# Side-chain changes in a minibinder against a HigB family toxin

The starting design was an 88-residue minibinder of three helices, modelled against a HigB family toxin from a type II toxin-antitoxin system of a Poribacteria bacterium.

Target sequence: MQITSPQKLKDFAQRHPNSKPGLERWRELMAQANFNSIVAVREVFPHADLAKKNVPTPPGQPAREMTYTVFNIGGNKARLVTIIHYERQQVIIYKVFTHAEYEAWLKRRR

Starting design: MSKKEILELILLAEEYLNNTLILAYEEHQAKIDKKVSQKTVAKMDKAFDRYLAEAKKVIRNGKGAAIKKGVDKLLLQQEAEVKEILNQ

Predicted starting complex, target first:
């Protein structure tokens, strides 16, 4: 799959060096994979999860619900939030969070 | 504003900036059957970082309605720049 914005992984790993091996492994596996569904993703990443949030849209765009695919990196070393377009074989990195940052981000959009 | 309120506005502005980027990318991909190069993606990411830094300044330094107006202006500018990058 094509990974969009991979620099976000490098930037987080610099701030959080203990997450670097897990983020590099995730990038390697994702780049080589051709997943067609969340079921296929979970065969390689059993703890991958879906998060749905109503998201702000640019001026003049309708409101939309985004489905994020969330990966646990190194158990609790990072939460990697992505958007996956299976038809295009594309993974967009939304943001890499610490566990605490991710929990706070989840709570904001209910 | 409290420190917590400022952080919440920054995270919301970041969500807007990310969604603008994603929508511009999806619109481009619907029109042009070519993968976007990693060099083009890097240009879009640099623009995102710049607009996020500017949005942080607007939120930290602004007052009341000027914050929303300033952030909305940055979102329109980002959308135009990202579409220009994608068309090169």
């Amino acid at each position: 799959m094509q990974i969009t914005s991979p620099q976000k992984l490098k930037d987080f790993a610099q701030r959080h060096p203990n997450s670097k091996p897990g983020l590099e492994r995730w990038r390697e596996l994702m780049a080589q994979a051709n997943f067609n569904s969340i079921v296929a993703v979970r065969e390689v990443f059993p703890h991958a999860d879906l998060a749905k949030k109503n998201v702000p849209t640019p001026p003049g765009q309708p409101a939309r619900e985004m489905t994020y695919t969330v990966f646990n990196i190194g158990g609790n070393k990072a939460r990697l939030v992505t958007i996956i377009h299976y038809e295009r074989q594309q993974v967009i990195i939304y943001k890499v969070f610490t566990h605490a940052e991710y929990e706070a981000w989840l709570k904001r959009r209910r | 504003m409290s420190k917590k309120e400022i952080l919440e506005l920054i995270l919301l502005a970041e969500e807007y900036l990310n969604n603008t980027l994603i929508l511009a990318y999806e619109e481009h991909q619907a029109k042009i059957d070519k993968k976007v190069s990693q060099k083009t993606v890097a240009k879009m990411d640099k623009a995102f970082d710049r607009y996020l830094a500017e949005a942080k300044k607007v939120i930290r330094n602004g007052k009341g309605a000027a914050i929303k107006k300033g952030v909305d202006k940055l979102l329109l500018q980002q959308e135009a720049e990202v579409k220009e990058i994608l068309n090169q």

Helix 1 lay across the target's strands, setting binder N18, I22 and E26 against target Y94, I83 and H85. Along the same helix, E15, Y16, N19 and L23 met a proline-rich target loop spanning V55 to R64. From helix 2, binder V41 and D45 reached the target's N-terminal segment around S5.

All structures and binding effects described here came from computation, not from experiment. Each step was compared with the baseline, the best design up to that point.

## Step 1: E8Y and V36L

Together, E8Y and V36L were predicted to be neutral, and the baseline stayed. In helix 1, the tyrosine rested against target R108, which the glutamate had only grazed. Binder loop position 36 kept its hydrogen bond to target Q2, made through the backbone and so available to either residue.

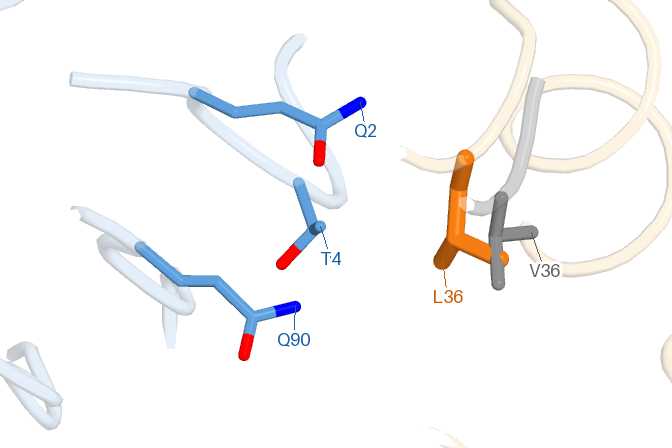
V36L beside target Q2, T4 and Q90, with the old side chain in gray, the new in orange and target residues in blue. Only one of the repeated predictions is pictured each time, with dashes for its possible hydrogen bonds; some don't hold up in repeat predictions, and the text doesn't count them.

## Step 2: E15K and N18S

The pair E15K and N18S came out far behind in the prediction. In helix 1, E15 had touched target P56, hydrogen-bonded to W105 and formed a salt bridge with R109, while N18 had engaged target K8 and Y94. The variant could not be placed reliably. Charge reversal near a basic patch and shortening of the asparagine were both plausible causes.

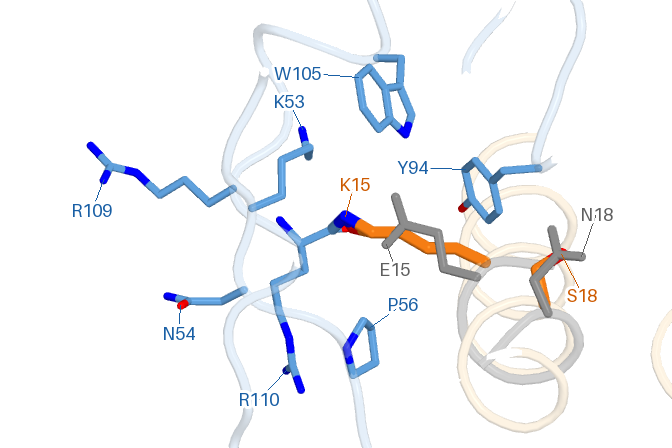
E15K and N18S with target residues including K53, P56, Y94, W105 and R109.

## Step 3: L23V

L23V finished about level in the prediction and was not kept. Both leucine and valine leaned on target R64 from helix 1, suggesting that the smaller side chain sufficed for this contact.

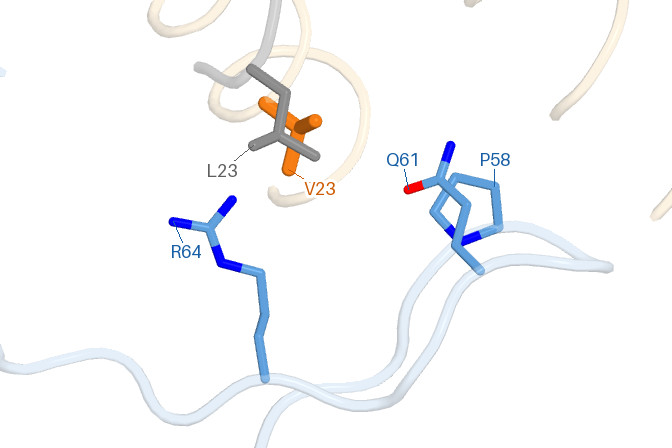
L23V near target P58, Q61 and R64.

## Step 4: L23F

L23F came out far ahead in the prediction and became the baseline. Where leucine had met only target R64, phenylalanine also reached T57, P58 and M66. Its broad ring probably covered nonpolar loop surface that neither leucine nor valine could span. Elsewhere, binder D72 gained contact with target P59.

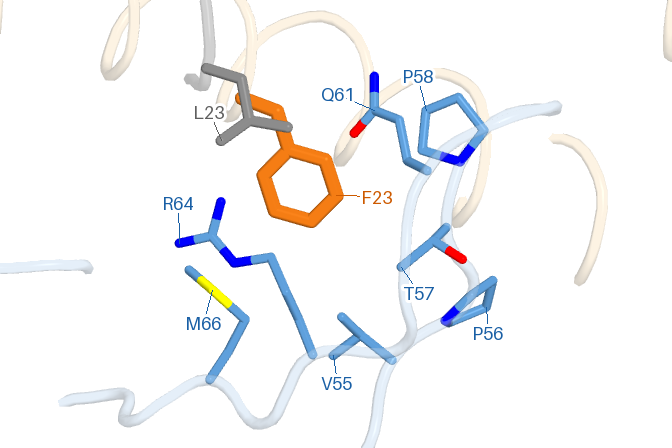
L23F among target residues including T57, P58, R64 and M66.

## Step 5: Y25E

Y25E was predicted to be strongly deleterious. The helix 1 tyrosine had hydrogen-bonded to target Q90 and lain against I92, whereas glutamate kept only the hydrogen bond. The ring's nonpolar surface therefore seemed important, as a carboxylate is a poor partner for isoleucine.

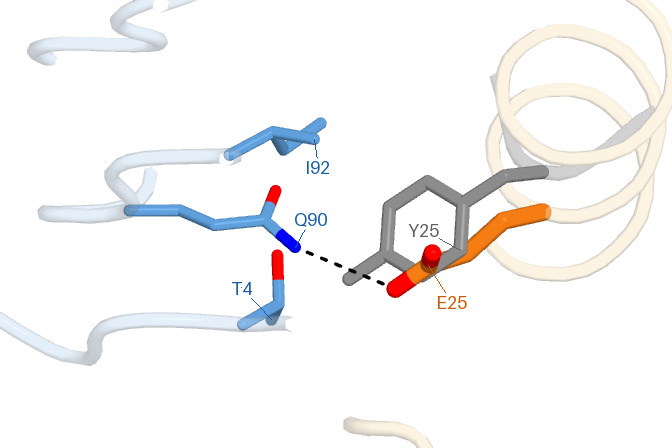
Y25E with target T4, Q90 and I92.

## Step 6: Y16T and D33G

The combination of Y16T and D33G was predicted to be beneficial, and both were carried forward. In helix 1, threonine kept the tyrosine's contacts with target P56 and T57 and added P58, although binder F23 lost target T57 and P58. In the binder's loop, G33 brushed target R88, where D33 had lacked a steady partner. Neither change was tested alone, so the credit could not be divided.

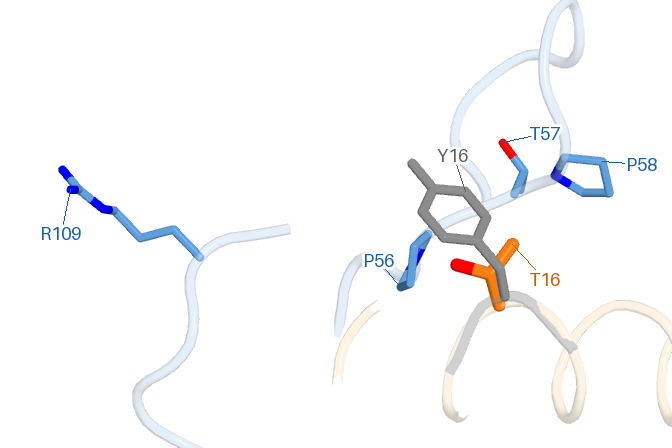
Y16T beside target P56, T57, P58 and R109.

## Step 7: T16R

T16R fell behind the new baseline in the prediction. Arginine retained target P56 and hydrogen-bonded to the backbone of T57, but gave up threonine's packing against T57 and P58. A close fit along the loop appeared to be worth more than the added polar bond.

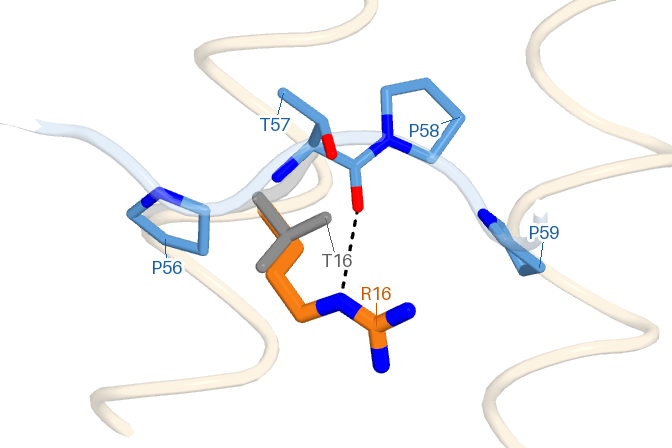
T16R along target P56, T57, P58 and P59.

## Step 8: T20F

T20F was predicted to be deleterious. The helix 1 threonine had touched target P58, and the ring spread over P56 and T57 as well. Meanwhile, binder L12 and T16 lost contacts with those same residues, so phenylalanine may simply have displaced its neighbors.

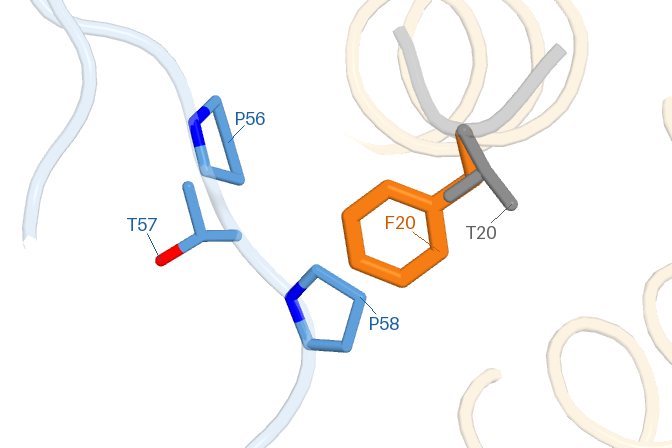
T20F next to target P56, T57 and P58.

## Step 9: E15N

With E15N, the design came out behind in the prediction. Glutamate had formed a salt bridge with target K53, a hydrogen bond with W105 and a contact with P56. Asparagine, shorter and uncharged, only skimmed this area, suggesting that reach, negative charge or both mattered.

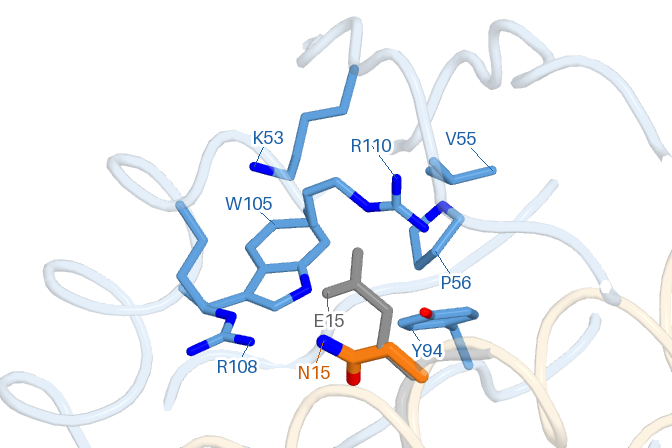
E15N with target residues including K53, P56, Y94 and W105.

## Step 10: D72W

The prediction put D72W far behind. From helix 3, aspartate had met target P59, and tryptophan added P58. However, binder T16 lost target T57 and P58, and binder N18 lost its hydrogen bond to target K8. The bulky indole probably disturbed how the loop sat against helix 1.

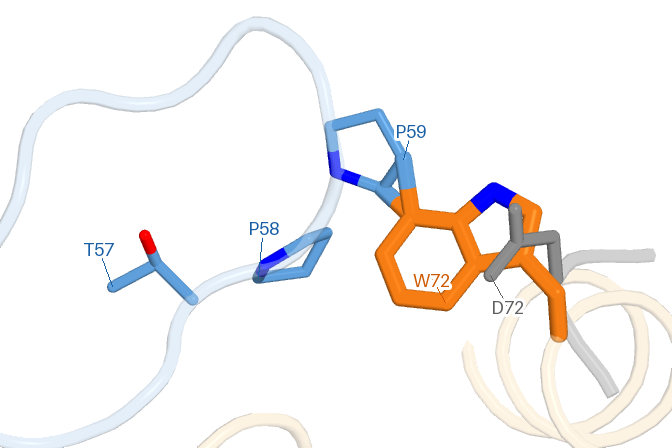
D72W near target T57, P58 and P59.

## Step 11: K35L

K35L came out ahead in the prediction and joined the baseline. From the binder's loop, leucine kept lysine's packing against target Q2, R88 and Q90 but lost its hydrogen bonds to Q2 and the R88 backbone. Exposed hydrogen bonds compete with water and often contribute little, and removing a positive charge beside an arginine may have helped.

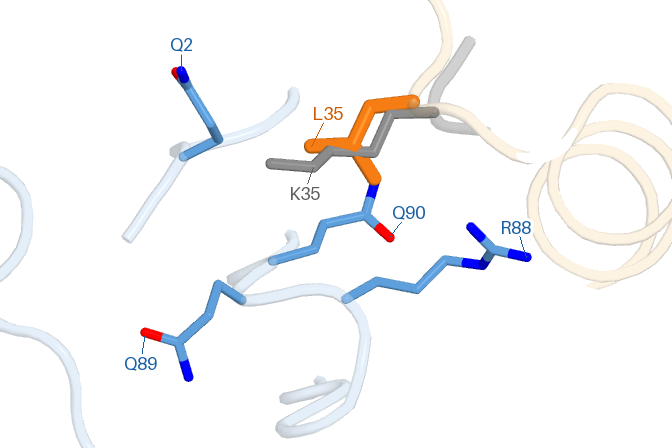
K35L among target Q2, R88, Q89 and Q90.

## Step 12: A30S and E79R

A30S with E79R was predicted to be neutral, and neither was retained. Position 30 in helix 1 remained at the fringe of target R88. In helix 3, position 79 exchanged a hydrogen bond to target Q61 for packing against it, suggesting that this edge tolerated either charge.

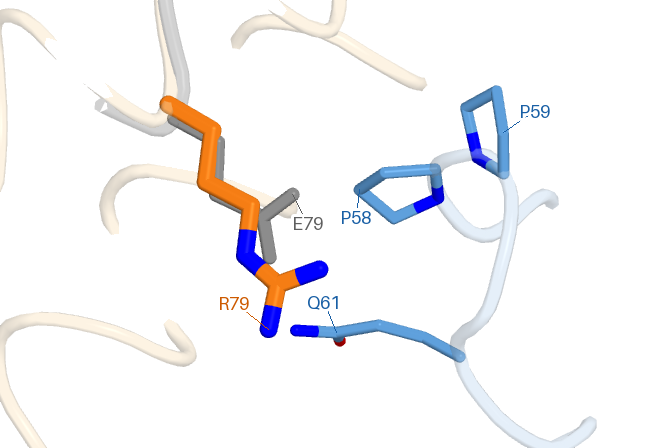
E79R beside target P58, P59 and Q61.

## Step 13: N18Y

N18Y was deleterious in the prediction. Asparagine had hydrogen-bonded to target K8 and the backbone of Y94. Tyrosine lay against both residues but bonded to the target's I93 backbone instead. The compact amide, able to donate and accept through separate atoms, seemed better shaped to bridge this site.

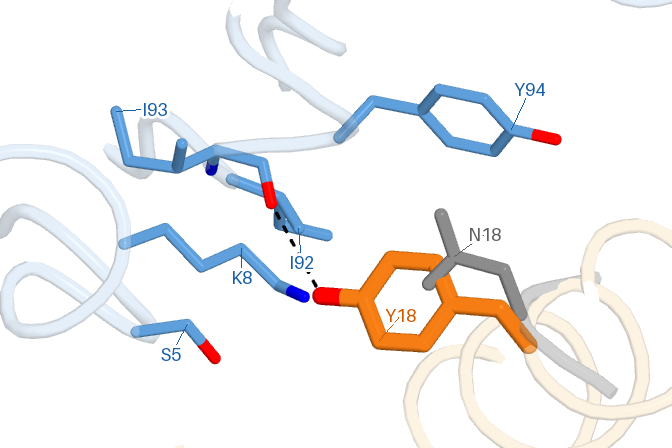
N18Y with target S5, K8, I92, I93 and Y94.

## Step 14: D45Y

D45Y came out far behind in the prediction. The helix 2 aspartate had hydrogen-bonded to target S5, but the binder now adopted a different pose, with tyrosine against target P56, T57 and P58. The small polar residue may have helped set the original orientation.

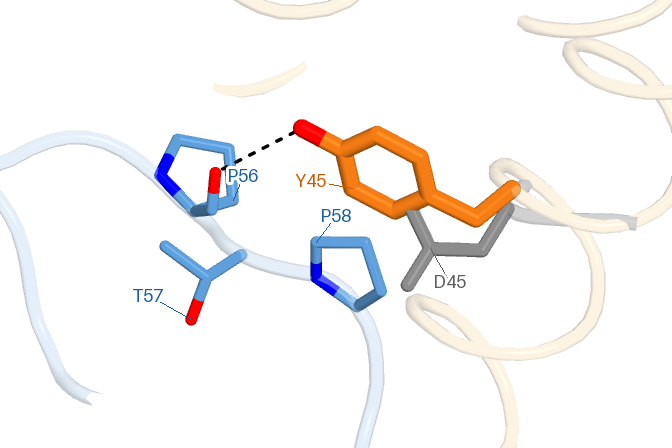
D45Y near target P56, T57 and P58, with the old binder superimposed on the new pose.

## Step 15: T16M

T16M was predicted to be deleterious. Methionine touched target P56 and T57 but missed P58, as tyrosine and arginine had. This pattern suggested that short, branched threonine fitted the loop better than longer side chains, whatever their polarity.

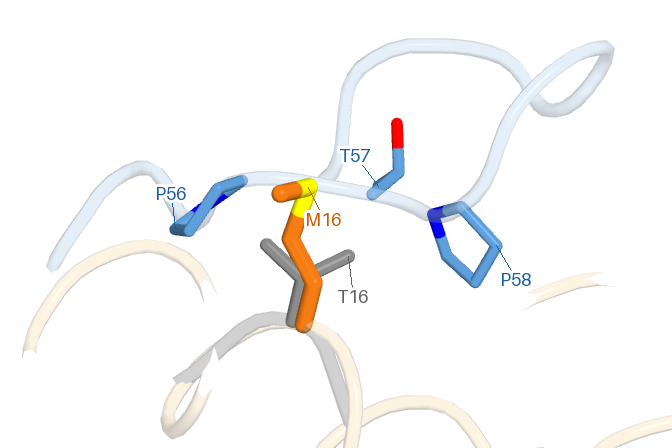
T16M alongside target P56, T57 and P58.

## Step 16: N19F and Q29T

Made together, N19F and Q29T were predicted to be strongly deleterious. In helix 1, N19 had hydrogen-bonded to target Y94 and the P56 backbone, whereas phenylalanine lay against T57, P58 and R64. Binder T29 still touched target R88 but lacked glutamine's hydrogen bonds to R88 and Q90. Either loss could have been responsible.

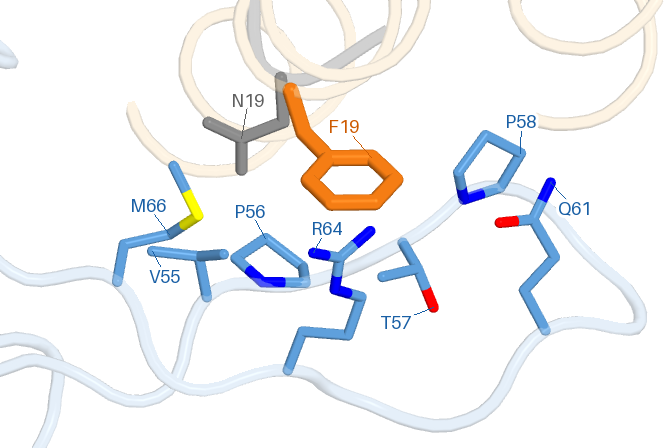
N19F with target residues including V55, P56, T57, P58 and R64.

## Step 17: E15P

E15P trailed the baseline in the prediction. Contact with target P56 survived, but binder E14, T16 and N19 lost interactions with target K95, P58 and Y94, respectively. Proline cannot donate a backbone hydrogen bond and may have distorted this stretch of helix 1.

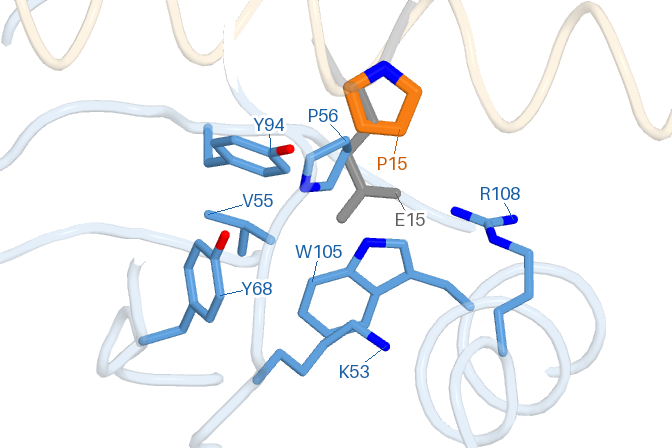
E15P amid target residues including K53, P56, Y94 and W105.

## Step 18: A80K

A80K was predicted to be neutral, leaving the baseline in place. Neither side chain at this helix 3 position engaged the target consistently, which probably explained the tolerance.

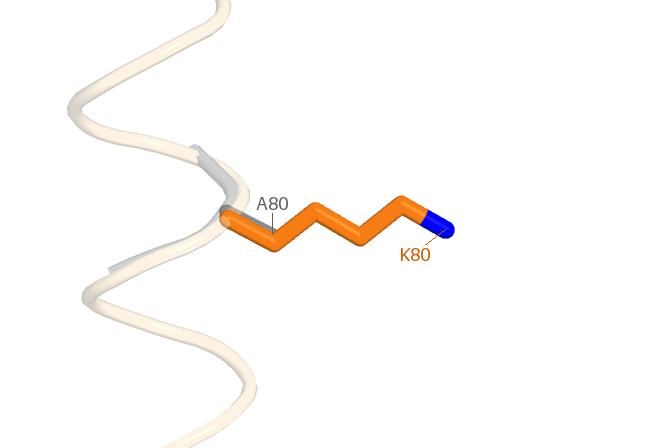
A80K, with no target residue near enough to be drawn.

## Step 19: T20F

Tried on the baseline that now carried L35, T20F again came out behind in the prediction. Threonine had lightly touched target P58, while the ring found no stable partner. Binder L12 and T16 lost target P56, and binder D49 approached the like-charged target D11. As before, bulk here seemed to unsettle neighboring contacts.

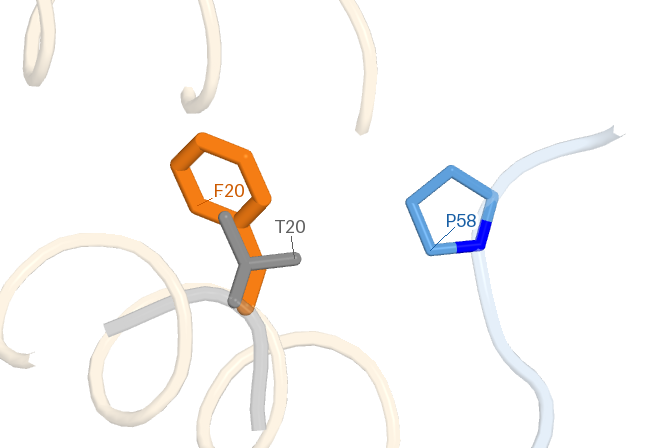
T20F beside target P58.

## The final design: Y16T, L23F, D33G and K35L

The best design was the baseline from step 11, which came out far ahead of the start in the prediction and had a confidently modelled interface.

Final design: MSKKEILELILLAEETLNNTLIFAYEEHQAKIGKLVSQKTVAKMDKAFDRYLAEAKKVIRNGKGAAIKKGVDKLLLQQEAEVKEILNQ

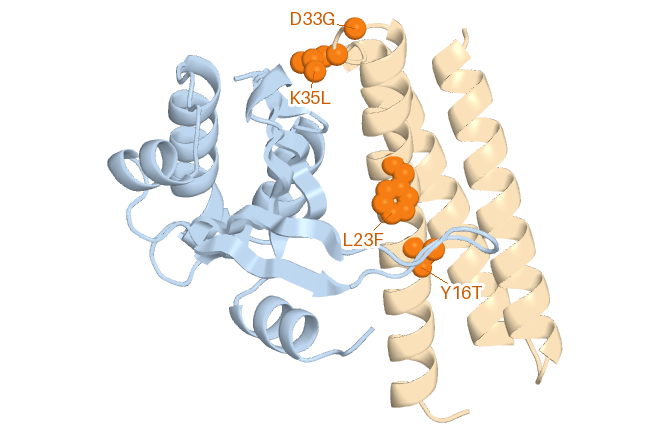
The whole final complex, with the target in pale blue, the binder in pale orange and side chains that differ from the start as orange spheres.

## What this target wants from a binder

The predictions favored an interface carried by helix 1. Against the target's proline-rich loop, they preferred an aromatic ring at binder position 23, the clearest single gain, and a compact threonine at 16. Over the target's strands, binder I22 supplied nonpolar packing, though it was never varied, and tyrosine was strongly preferred to glutamate at 25. Leucine was favored over lysine at binder position 35, beside target R88.

Among the binder's polar positions, the predictions favored glutamate at 15, asparagine at 18 to bridge target K8 and Y94, and aspartate at 45 facing target S5. The hydrogen-bonding amides at binder positions 19 and 29 also appeared worth keeping, although they were changed only as a pair.

The predictions disfavored long side chains at binder position 16, proline at 15, and large rings at 18, 20, 45 and 72. Added bulk often made contacts of its own while costing its neighbors theirs, and it was predicted to help only at position 23.